# Nanobody changes at the surface of a DUF86 protein

The target is a DUF86 domain-containing protein from Burkholderiaceae. Its site is mostly helical, with adjoining loops, and combines nonpolar side chains with several charged ones.

Target sequence: MKGKEQRLPDYLGHMVEAIDRIGAYVGPMDKAGFVANMLVVDAVIRNIEVIGEASNKVRKHHRAFADEHPEVPWQGCYEMRSVVAHDYFKVDLDIVWETIKNDLPGMRRDVQALLDRLAREQGAAAPSSQGTGD

Starting nanobody (VHH, 119 residues): EVQLLESGGGEVQPGGSLRLSCAASGFDFSFHNMSWYRQAPGKQREWVSVIRRSGSTEYAESVKGRFTISRDNAKNTLYLQMSSLRAEDTAVYYCAKYPVFIPDEPDYWGQGTLVTVKP

This is the structural model for those sequences.
Amino acid sequence: MKGKEQRLPDYLGHMVEAIDRIGAYVGPMDKAGFVANMLVVDAVIRNIEVIGEASNKVRKHHRAFADEHPEVPWQGCYEMRSVVAHDYFKVDLDIVWETIKNDLPGMRRDVQALLDRLAREQGAAAPSSQGTGD
Amino acid sequence: EVQLLESGGGEVQPGGSLRLSCAASGFDFSFHNMSWYRQAPGKQREWVSVIRRSGSTEYAESVKGRFTISRDNAKNTLYLQMSSLRAEDTAVYYCAKYPVFIPDEPDYWGQGTLVTVKP
């Protein structure tokens, strides 16, 4: 069964895609423009939730991989999702802006590097059917 | 689990200096604003200083110019450099962590380290 191993690259890809969408939605805005534009704010928050959910799927279903790669803040990403979902009225949009500007670019680089390594490993050796289901 | 462990407290003469440390674990340290609070005997816990994930800092007026907050994200450690210490600085000092995106409500606290300023 290829399902679990195939899902890991999917979750990492979802993280990269969500980071890229955030960048596109924000575009050339500055912080003042971002906090004043609730349409963009809402779109960014939706993608923060995607990042957090995909991160949690890696933590839950690929725990050894997450433990091997602490350069990605798996738990921190899930906490971002939890805060925007459950404590939305306490969220400071200036801090969200700082995360977009200062943390997401490095995270994208690190997650993309992991994807590239997984692709090389799959290209170098075909996994056997020994993998567990689900 | 989140753990915050303060150290570096002790007795010091007026005008002296101490450096407090807070070792953090169980969370992604660099994602979070961090602060120091203190509680003198018989008083309410009061805010001392914050350092934000951006590196920006703020201080209570009573410690401005004498205390310096800093962080080392590679070591997951928060610091408070205290100088020109006075009797009113005698207190238990607490490390505090804020949740992601929330700037003003700590969610975890250390056990504290005692600072005593004696003549």

Residues are numbered sequentially along each chain, not by an antibody scheme. All structures and outcomes here are computational predictions, not experimental measurements.

In the starting model, the binder's CDR1 lies near target Pro73, Gly76 and Met80, CDR2 reaches Thr99 and Asp103, and CDR3 covers the area around Val83, Lys90 and Ile95. Each candidate is compared with the baseline, the best design up to that point.

## Arg53Val

Arg53Val, in CDR2, is strongly disfavored by the calculation. The arginine hydrogen-bonds to target Thr99 and forms a salt bridge with Asp103. A valine side chain can do neither, which may explain the loss, although the candidate gives no reliable bound structure to inspect.

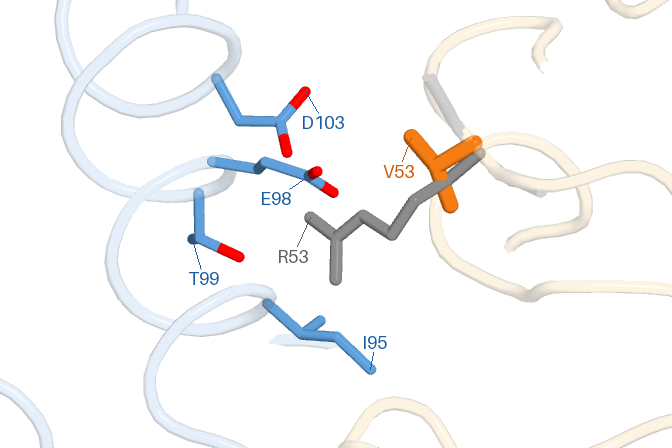
Arg53Val overlaid on the baseline pose, with the old side chain in gray, the new one in orange, and target Ile95, Glu98, Thr99 and Asp103 in blue. Only one of the repeated predictions is pictured each time, with dashes for its possible hydrogen bonds; the discussion ignores those that don't recur across predictions.

## Phe101Ile

Predicted affinity decreases sharply with Phe101Ile in CDR3. The phenylalanine nestles among target Ile48, Met80, Val83, Val84, Val91, Ile95, Val96 and Thr99, while its backbone hydrogen-bonds to that of Asp92. The isoleucine candidate cannot be placed with confidence, suggesting that this hydrophobic patch needs the ring's size and shape.

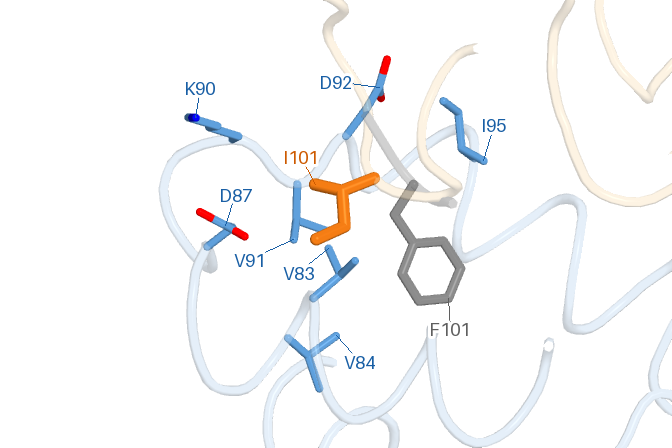
Phe101Ile overlaid on the baseline pose, near target Val83, Val84, Val91 and Ile95.

## Ile102Ser

With Ile102Ser, also in CDR3, the modelled interaction gets much weaker. The isoleucine rests against target Val83 and Lys90, whereas the serine candidate has no dependable pose. A small polar group is probably a poor partner for the valine and the lysine's hydrocarbon stem.

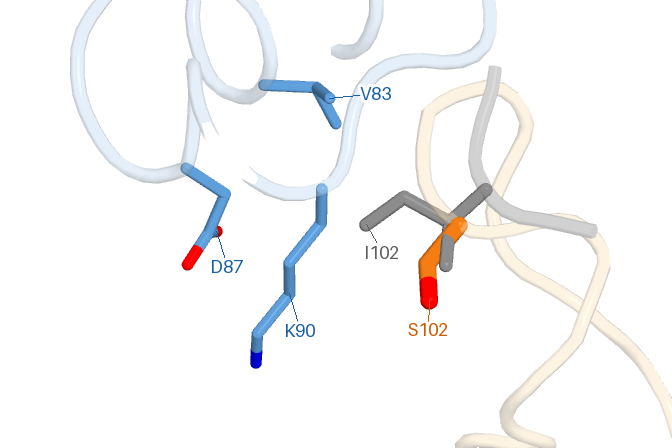
Ile102Ser superimposed on the baseline pose, beside target Val83, Asp87 and Lys90.

## Asp28Gln

The calculation favors Asp28Gln in CDR1, and this candidate becomes the baseline. The aspartate touches target Pro73 and hydrogen-bonds to the Gly76 backbone. Glutamine lies against both and uses its own backbone to bond with target Glu79. Binder Gly26 gains a backbone hydrogen bond to target Gln75, while binder Phe101 loses contact with Thr99. The new bonds may help, as may removing a negative charge near Glu79.

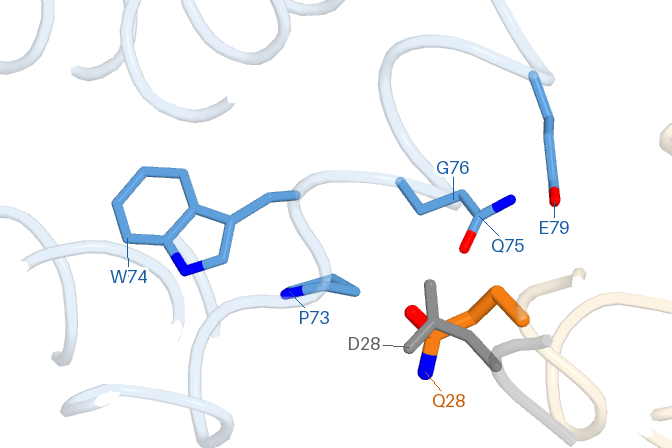
Asp28Gln with target Pro73, Gln75, Gly76 and Glu79.

## Arg53Asn

Predicted affinity increases with Arg53Asn, which is carried forward alongside Gln28. Asparagine gives up the salt bridge to target Asp103 but keeps the hydrogen bond to Thr99, and it both touches Ile95 and bonds to its backbone. Binder Ser30 now hydrogen-bonds to Asp103, and binder Ser54 and Val100 gain contact with target Glu98 and Glu79, respectively. This arrangement apparently outweighs losing the backbone bonds from binder Gly26 and Gln28, along with the latter's contact with target Gly76.

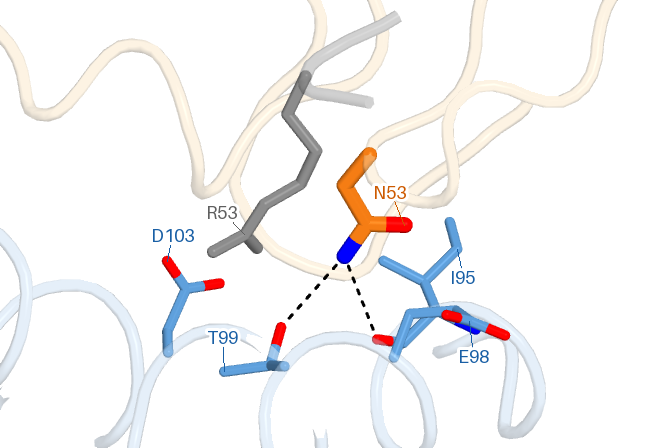
Arg53Asn with target Ile95, Glu98, Thr99 and Asp103.

## Phe31Tyr

Phe31Tyr, in CDR1, makes the modelled interaction far weaker. The phenylalanine sits against target Pro73, Gly76, Met80 and Asp103, and no trustworthy complex emerges with tyrosine. The only addition is a hydroxyl, which may crowd this spot or be buried without a suitable partner.

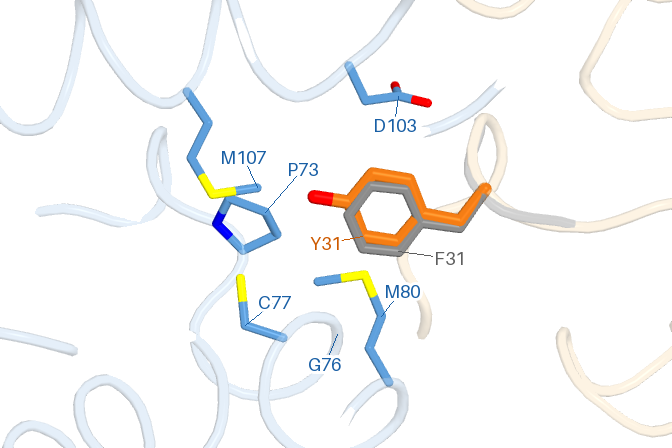
Phe31Tyr overlaid on the baseline pose, among target Pro73, Gly76, Met80 and Asp103.

## Ser54Gln

The CDR2 change Ser54Gln is heavily disfavored by the calculation. Serine touches target Glu98, but glutamine finds no lasting partner. Binder Ser30 also loses its bond to target Asp103, and binder Asn53 its packing and hydrogen bond with Ile95. The longer side chain seems to unsettle its neighbors.

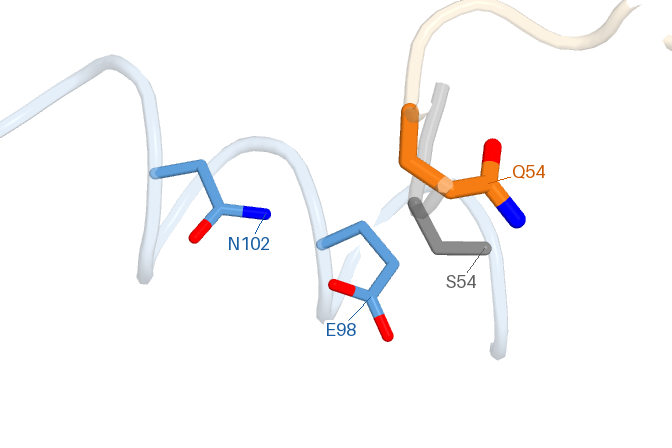
Ser54Gln beside target Glu98 and Asn102.

## Phe31Asn

A large decrease in predicted affinity follows Phe31Asn. The ring that spans target Pro73, Gly76, Met80 and Asp103 gives way to a small amide, and the binder's placement becomes uncertain. Asparagine is probably too short and polar for this largely nonpolar surface.

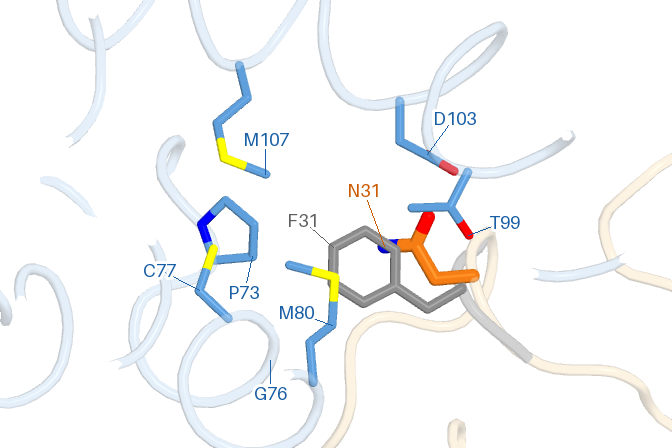
Phe31Asn superimposed on the baseline pose, near target Pro73, Gly76, Met80 and Asp103.

## Asn53Ser

The modelled interaction gets much weaker with Asn53Ser. Asparagine bonds to target Thr99 and the Ile95 backbone, while serine, apparently too short, makes no consistent contact. Binder Ser30 and Phe31 lose their contacts with target Asp103, and binder Ser54 leaves Glu98. The earlier contacts of binder Gly26 and Gln28 return but do not compensate.

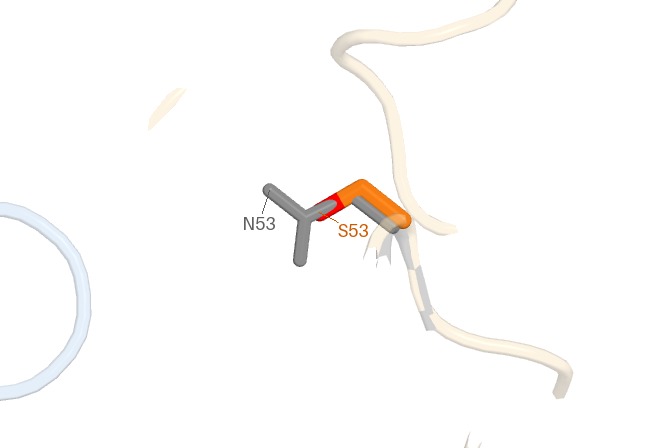
Asn53Ser with the old binder overlaid on the new pose and no target residue near enough to draw.

## Phe31Val

The calculation strongly disfavors Phe31Val. Valine is nonpolar but likely lacks the reach to bridge target Pro73, Gly76, Met80 and Asp103 as phenylalanine does. Its own contacts are unknown, since the model settles on no convincing arrangement.

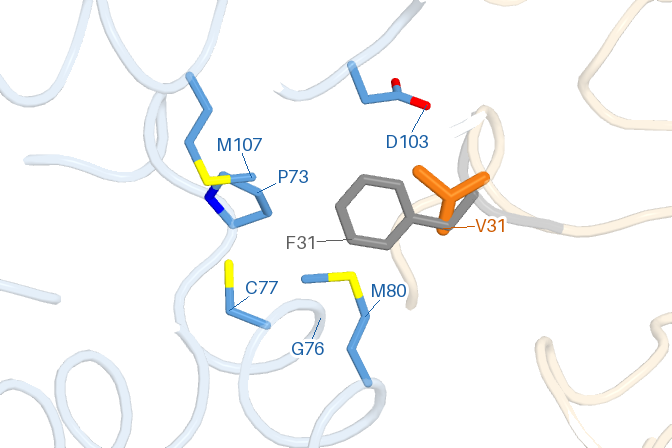
Phe31Val overlaid on the baseline pose, with target Pro73, Cys77, Met80 and Met107.

## Ser54His

Predicted affinity decreases with Ser54His. Histidine preserves the contact with target Glu98, and binder Glu105 gains packing against target Lys90. As with glutamine, however, binder Ser30 loses its bond to Asp103 and binder Asn53 disengages from Ile95, which plausibly costs more than is gained.

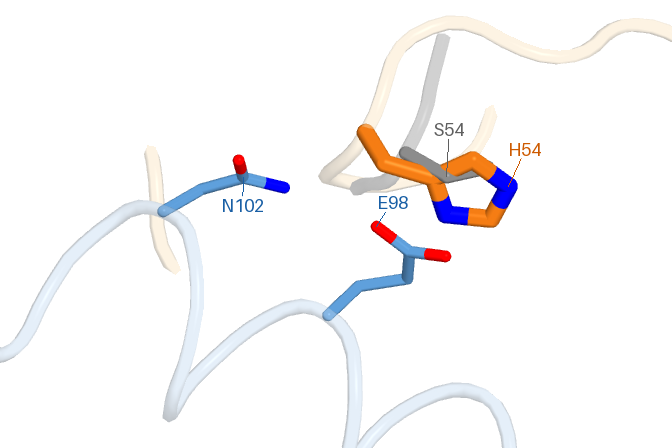
Ser54His beside target Glu98 and Asn102.

## Pro103His

Pro103His, in CDR3, greatly weakens the modelled interaction. The proline lies against target Asp92 and Ile95, and the histidine candidate yields no reliable pose. Proline restricts the backbone, so it may also hold the loop in the shape that presents binder Phe101 to the target.

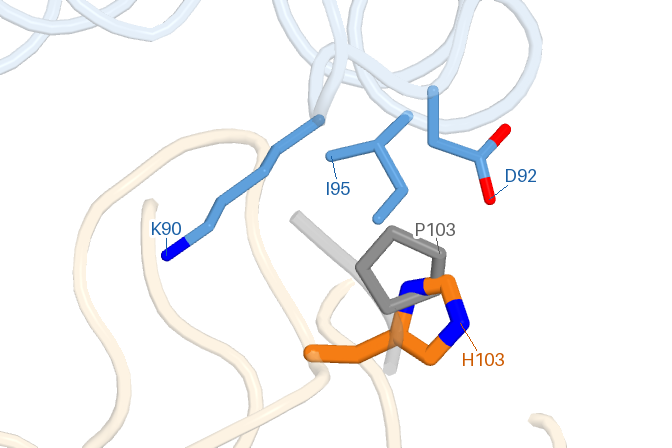
Pro103His with target Lys90, Asp92 and Ile95.

## Phe31Trp

Phe31Trp is favored by the calculation and joins Gln28 and Asn53 in the baseline. Tryptophan retains the contacts with target Pro73, Gly76, Met80 and Asp103 and extends to Cys77 and Met107. Binder Asn53 also gains contact with target Glu98. The broader ring appears to fill nonpolar space that phenylalanine leaves open, without tyrosine's projecting hydroxyl.

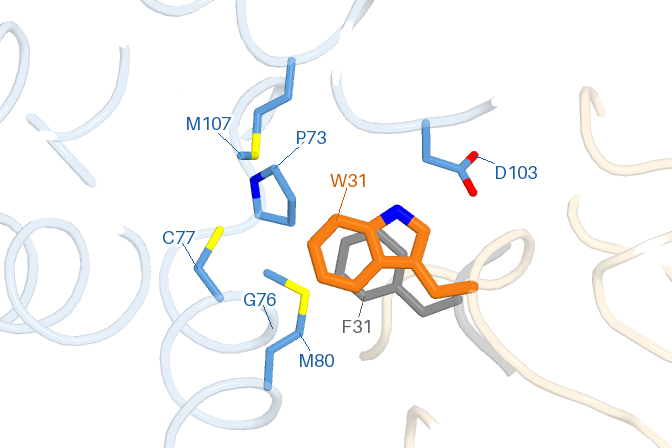
Phe31Trp among target Pro73, Gly76, Cys77, Met80, Asp103 and Met107.

## Ser30Asp

With Ser30Asp in CDR1, predicted affinity decreases steeply. Serine hydrogen-bonds to target Asp103, whereas aspartate sets a negative charge beside that carboxylate, making repulsion the likely cause. Binder Asn53 also loses its packing against target Ile95 and Glu98, although binder Glu105 gains some against Lys90.

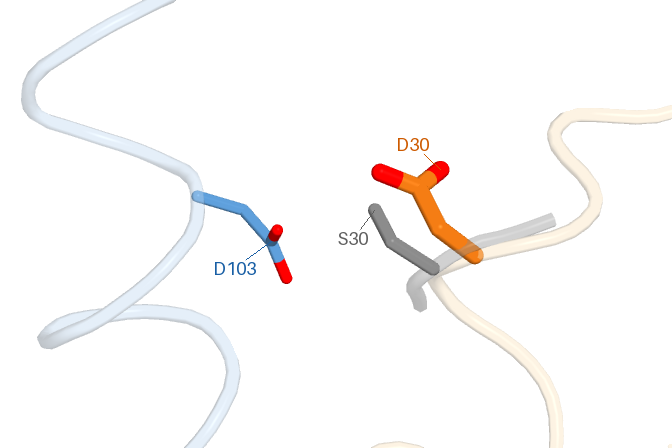
Ser30Asp next to target Asp103.

## Phe101Gln

The modelled interaction becomes far weaker with Phe101Gln. A flexible polar amide replaces the ring seated among target Met80, Val83, Val84 and their nonpolar neighbors, and the complex is no longer well defined. Together with the isoleucine result, this points to a need for a large, flat hydrophobic group.

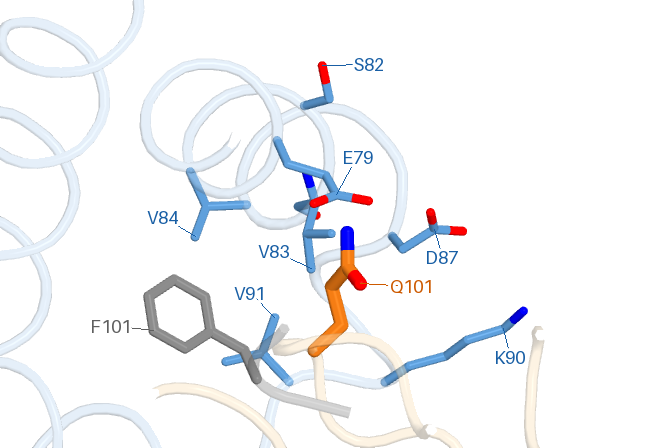
Phe101Gln superimposed on the baseline pose, near target Val83, Val84, Asp87 and Val91.

## Asn53Arg

Asn53Arg, which restores the starting residue, is strongly disfavored by the calculation. Arginine keeps the bond to target Thr99 and recovers the Asp103 salt bridge, and binder Lys97 pairs with target Glu79. However, asparagine's contacts with Ile95 and Glu98 disappear, as do those of binder Ser30 with Asp103, Trp31 with Met107 and Ser54 with Glu98. The salt bridges seem worth less than the close fit that asparagine allows.

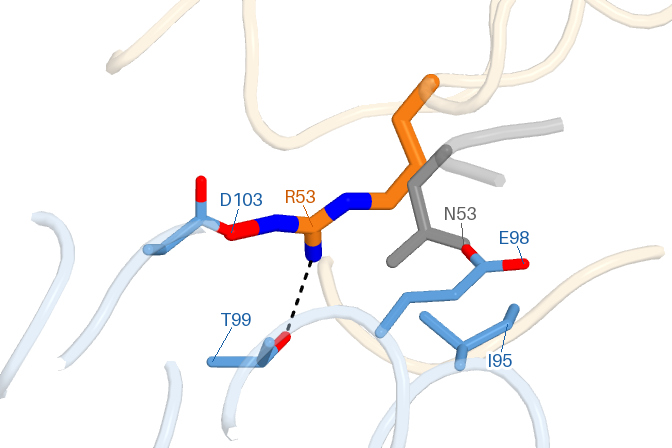
Asn53Arg with target Ile95, Glu98, Thr99 and Asp103.

## Gln28Asp

The reversion Gln28Asp decreases predicted affinity by a wide margin. Aspartate still touches target Pro73 and regains the hydrogen bond to the Gly76 backbone, but binder Asn53 loses contact with target Glu98, and binder Val100 with Val83. The local contacts do not explain the result, though a negative charge near target Glu79 might.

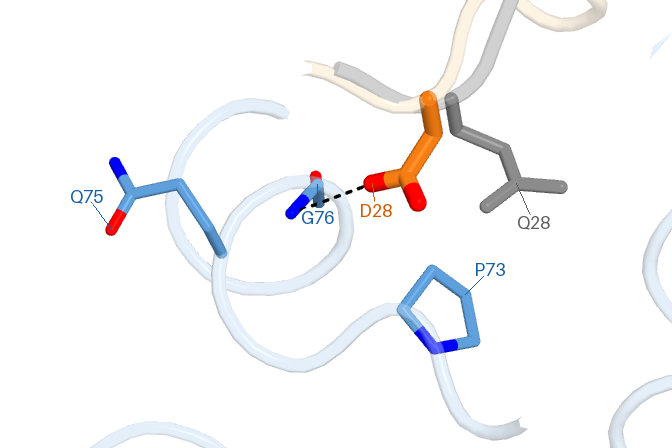
Gln28Asp with target Pro73, Gln75 and Gly76.

## Ser54Tyr

Ser54Tyr leaves the modelled interaction much weaker. Tyrosine keeps serine's contact with target Glu98 and adds Ile95, but binder Asn53 loses its packing and hydrogen bond with Ile95, and binder Ser30 its bond to Asp103. Every larger residue tried here brings these same losses, suggesting that serine matters for the room it leaves.

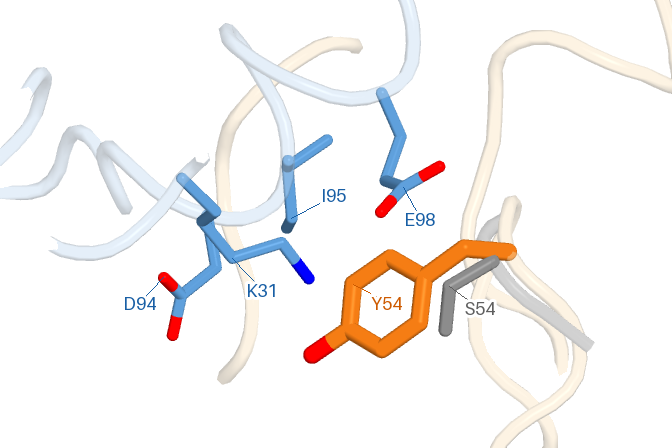
Ser54Tyr with target Lys31, Asp94, Ile95 and Glu98.

## Asp28Gln/Phe31Trp/Arg53Asn

The best design overall is Asp28Gln/Phe31Trp/Arg53Asn. The calculation favors it greatly over the starting nanobody and models its interface with confidence.

Final sequence: EVQLLESGGGEVQPGGSLRLSCAASGFQFSWHNMSWYRQAPGKQREWVSVIRNSGSTEYAESVKGRFTISRDNAKNTLYLQMSSLRAEDTAVYYCAKYPVFIPDEPDYWGQGTLVTVKP

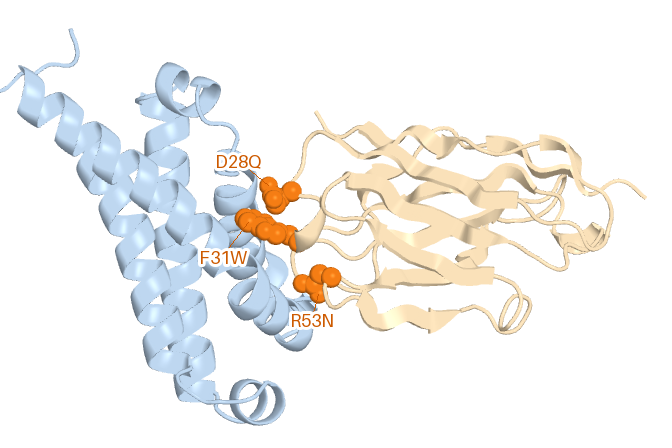
The whole final complex, with the target in pale blue, the binder in pale orange and the side chains of Asp28Gln/Phe31Trp/Arg53Asn as orange spheres.

## What this target wants from a binder

The predictions favor aromatic anchors in CDR1 and CDR3. Binder Phe101 occupies the hydrophobic patch around target Met80, Val84 and Ile95, flanked by the binder's nonpolar Ile102 and rigid Pro103. At binder position 31, tryptophan fares best, reaching target Cys77 and Met107. Binder Val100 adds packing and Glu105 forms a salt bridge with target Lys90, though neither is varied here.

Beside these anchors, the models prefer neutral polar side chains on the binder: Asn53 to bond with target Thr99 and the Ile95 backbone, Ser30 to bond with Asp103, a small Ser54 against Glu98, and Gln28 against Pro73.

On the binder, the calculations argue against smaller side chains at 31, 101 and 102, tyrosine at 31, histidine at 103 and added bulk at 54. At 53, valine, serine and arginine all fall short of asparagine. Aspartate is disfavored at both 28 and 30, where it lies near the target's acidic Glu79 and Asp103, respectively.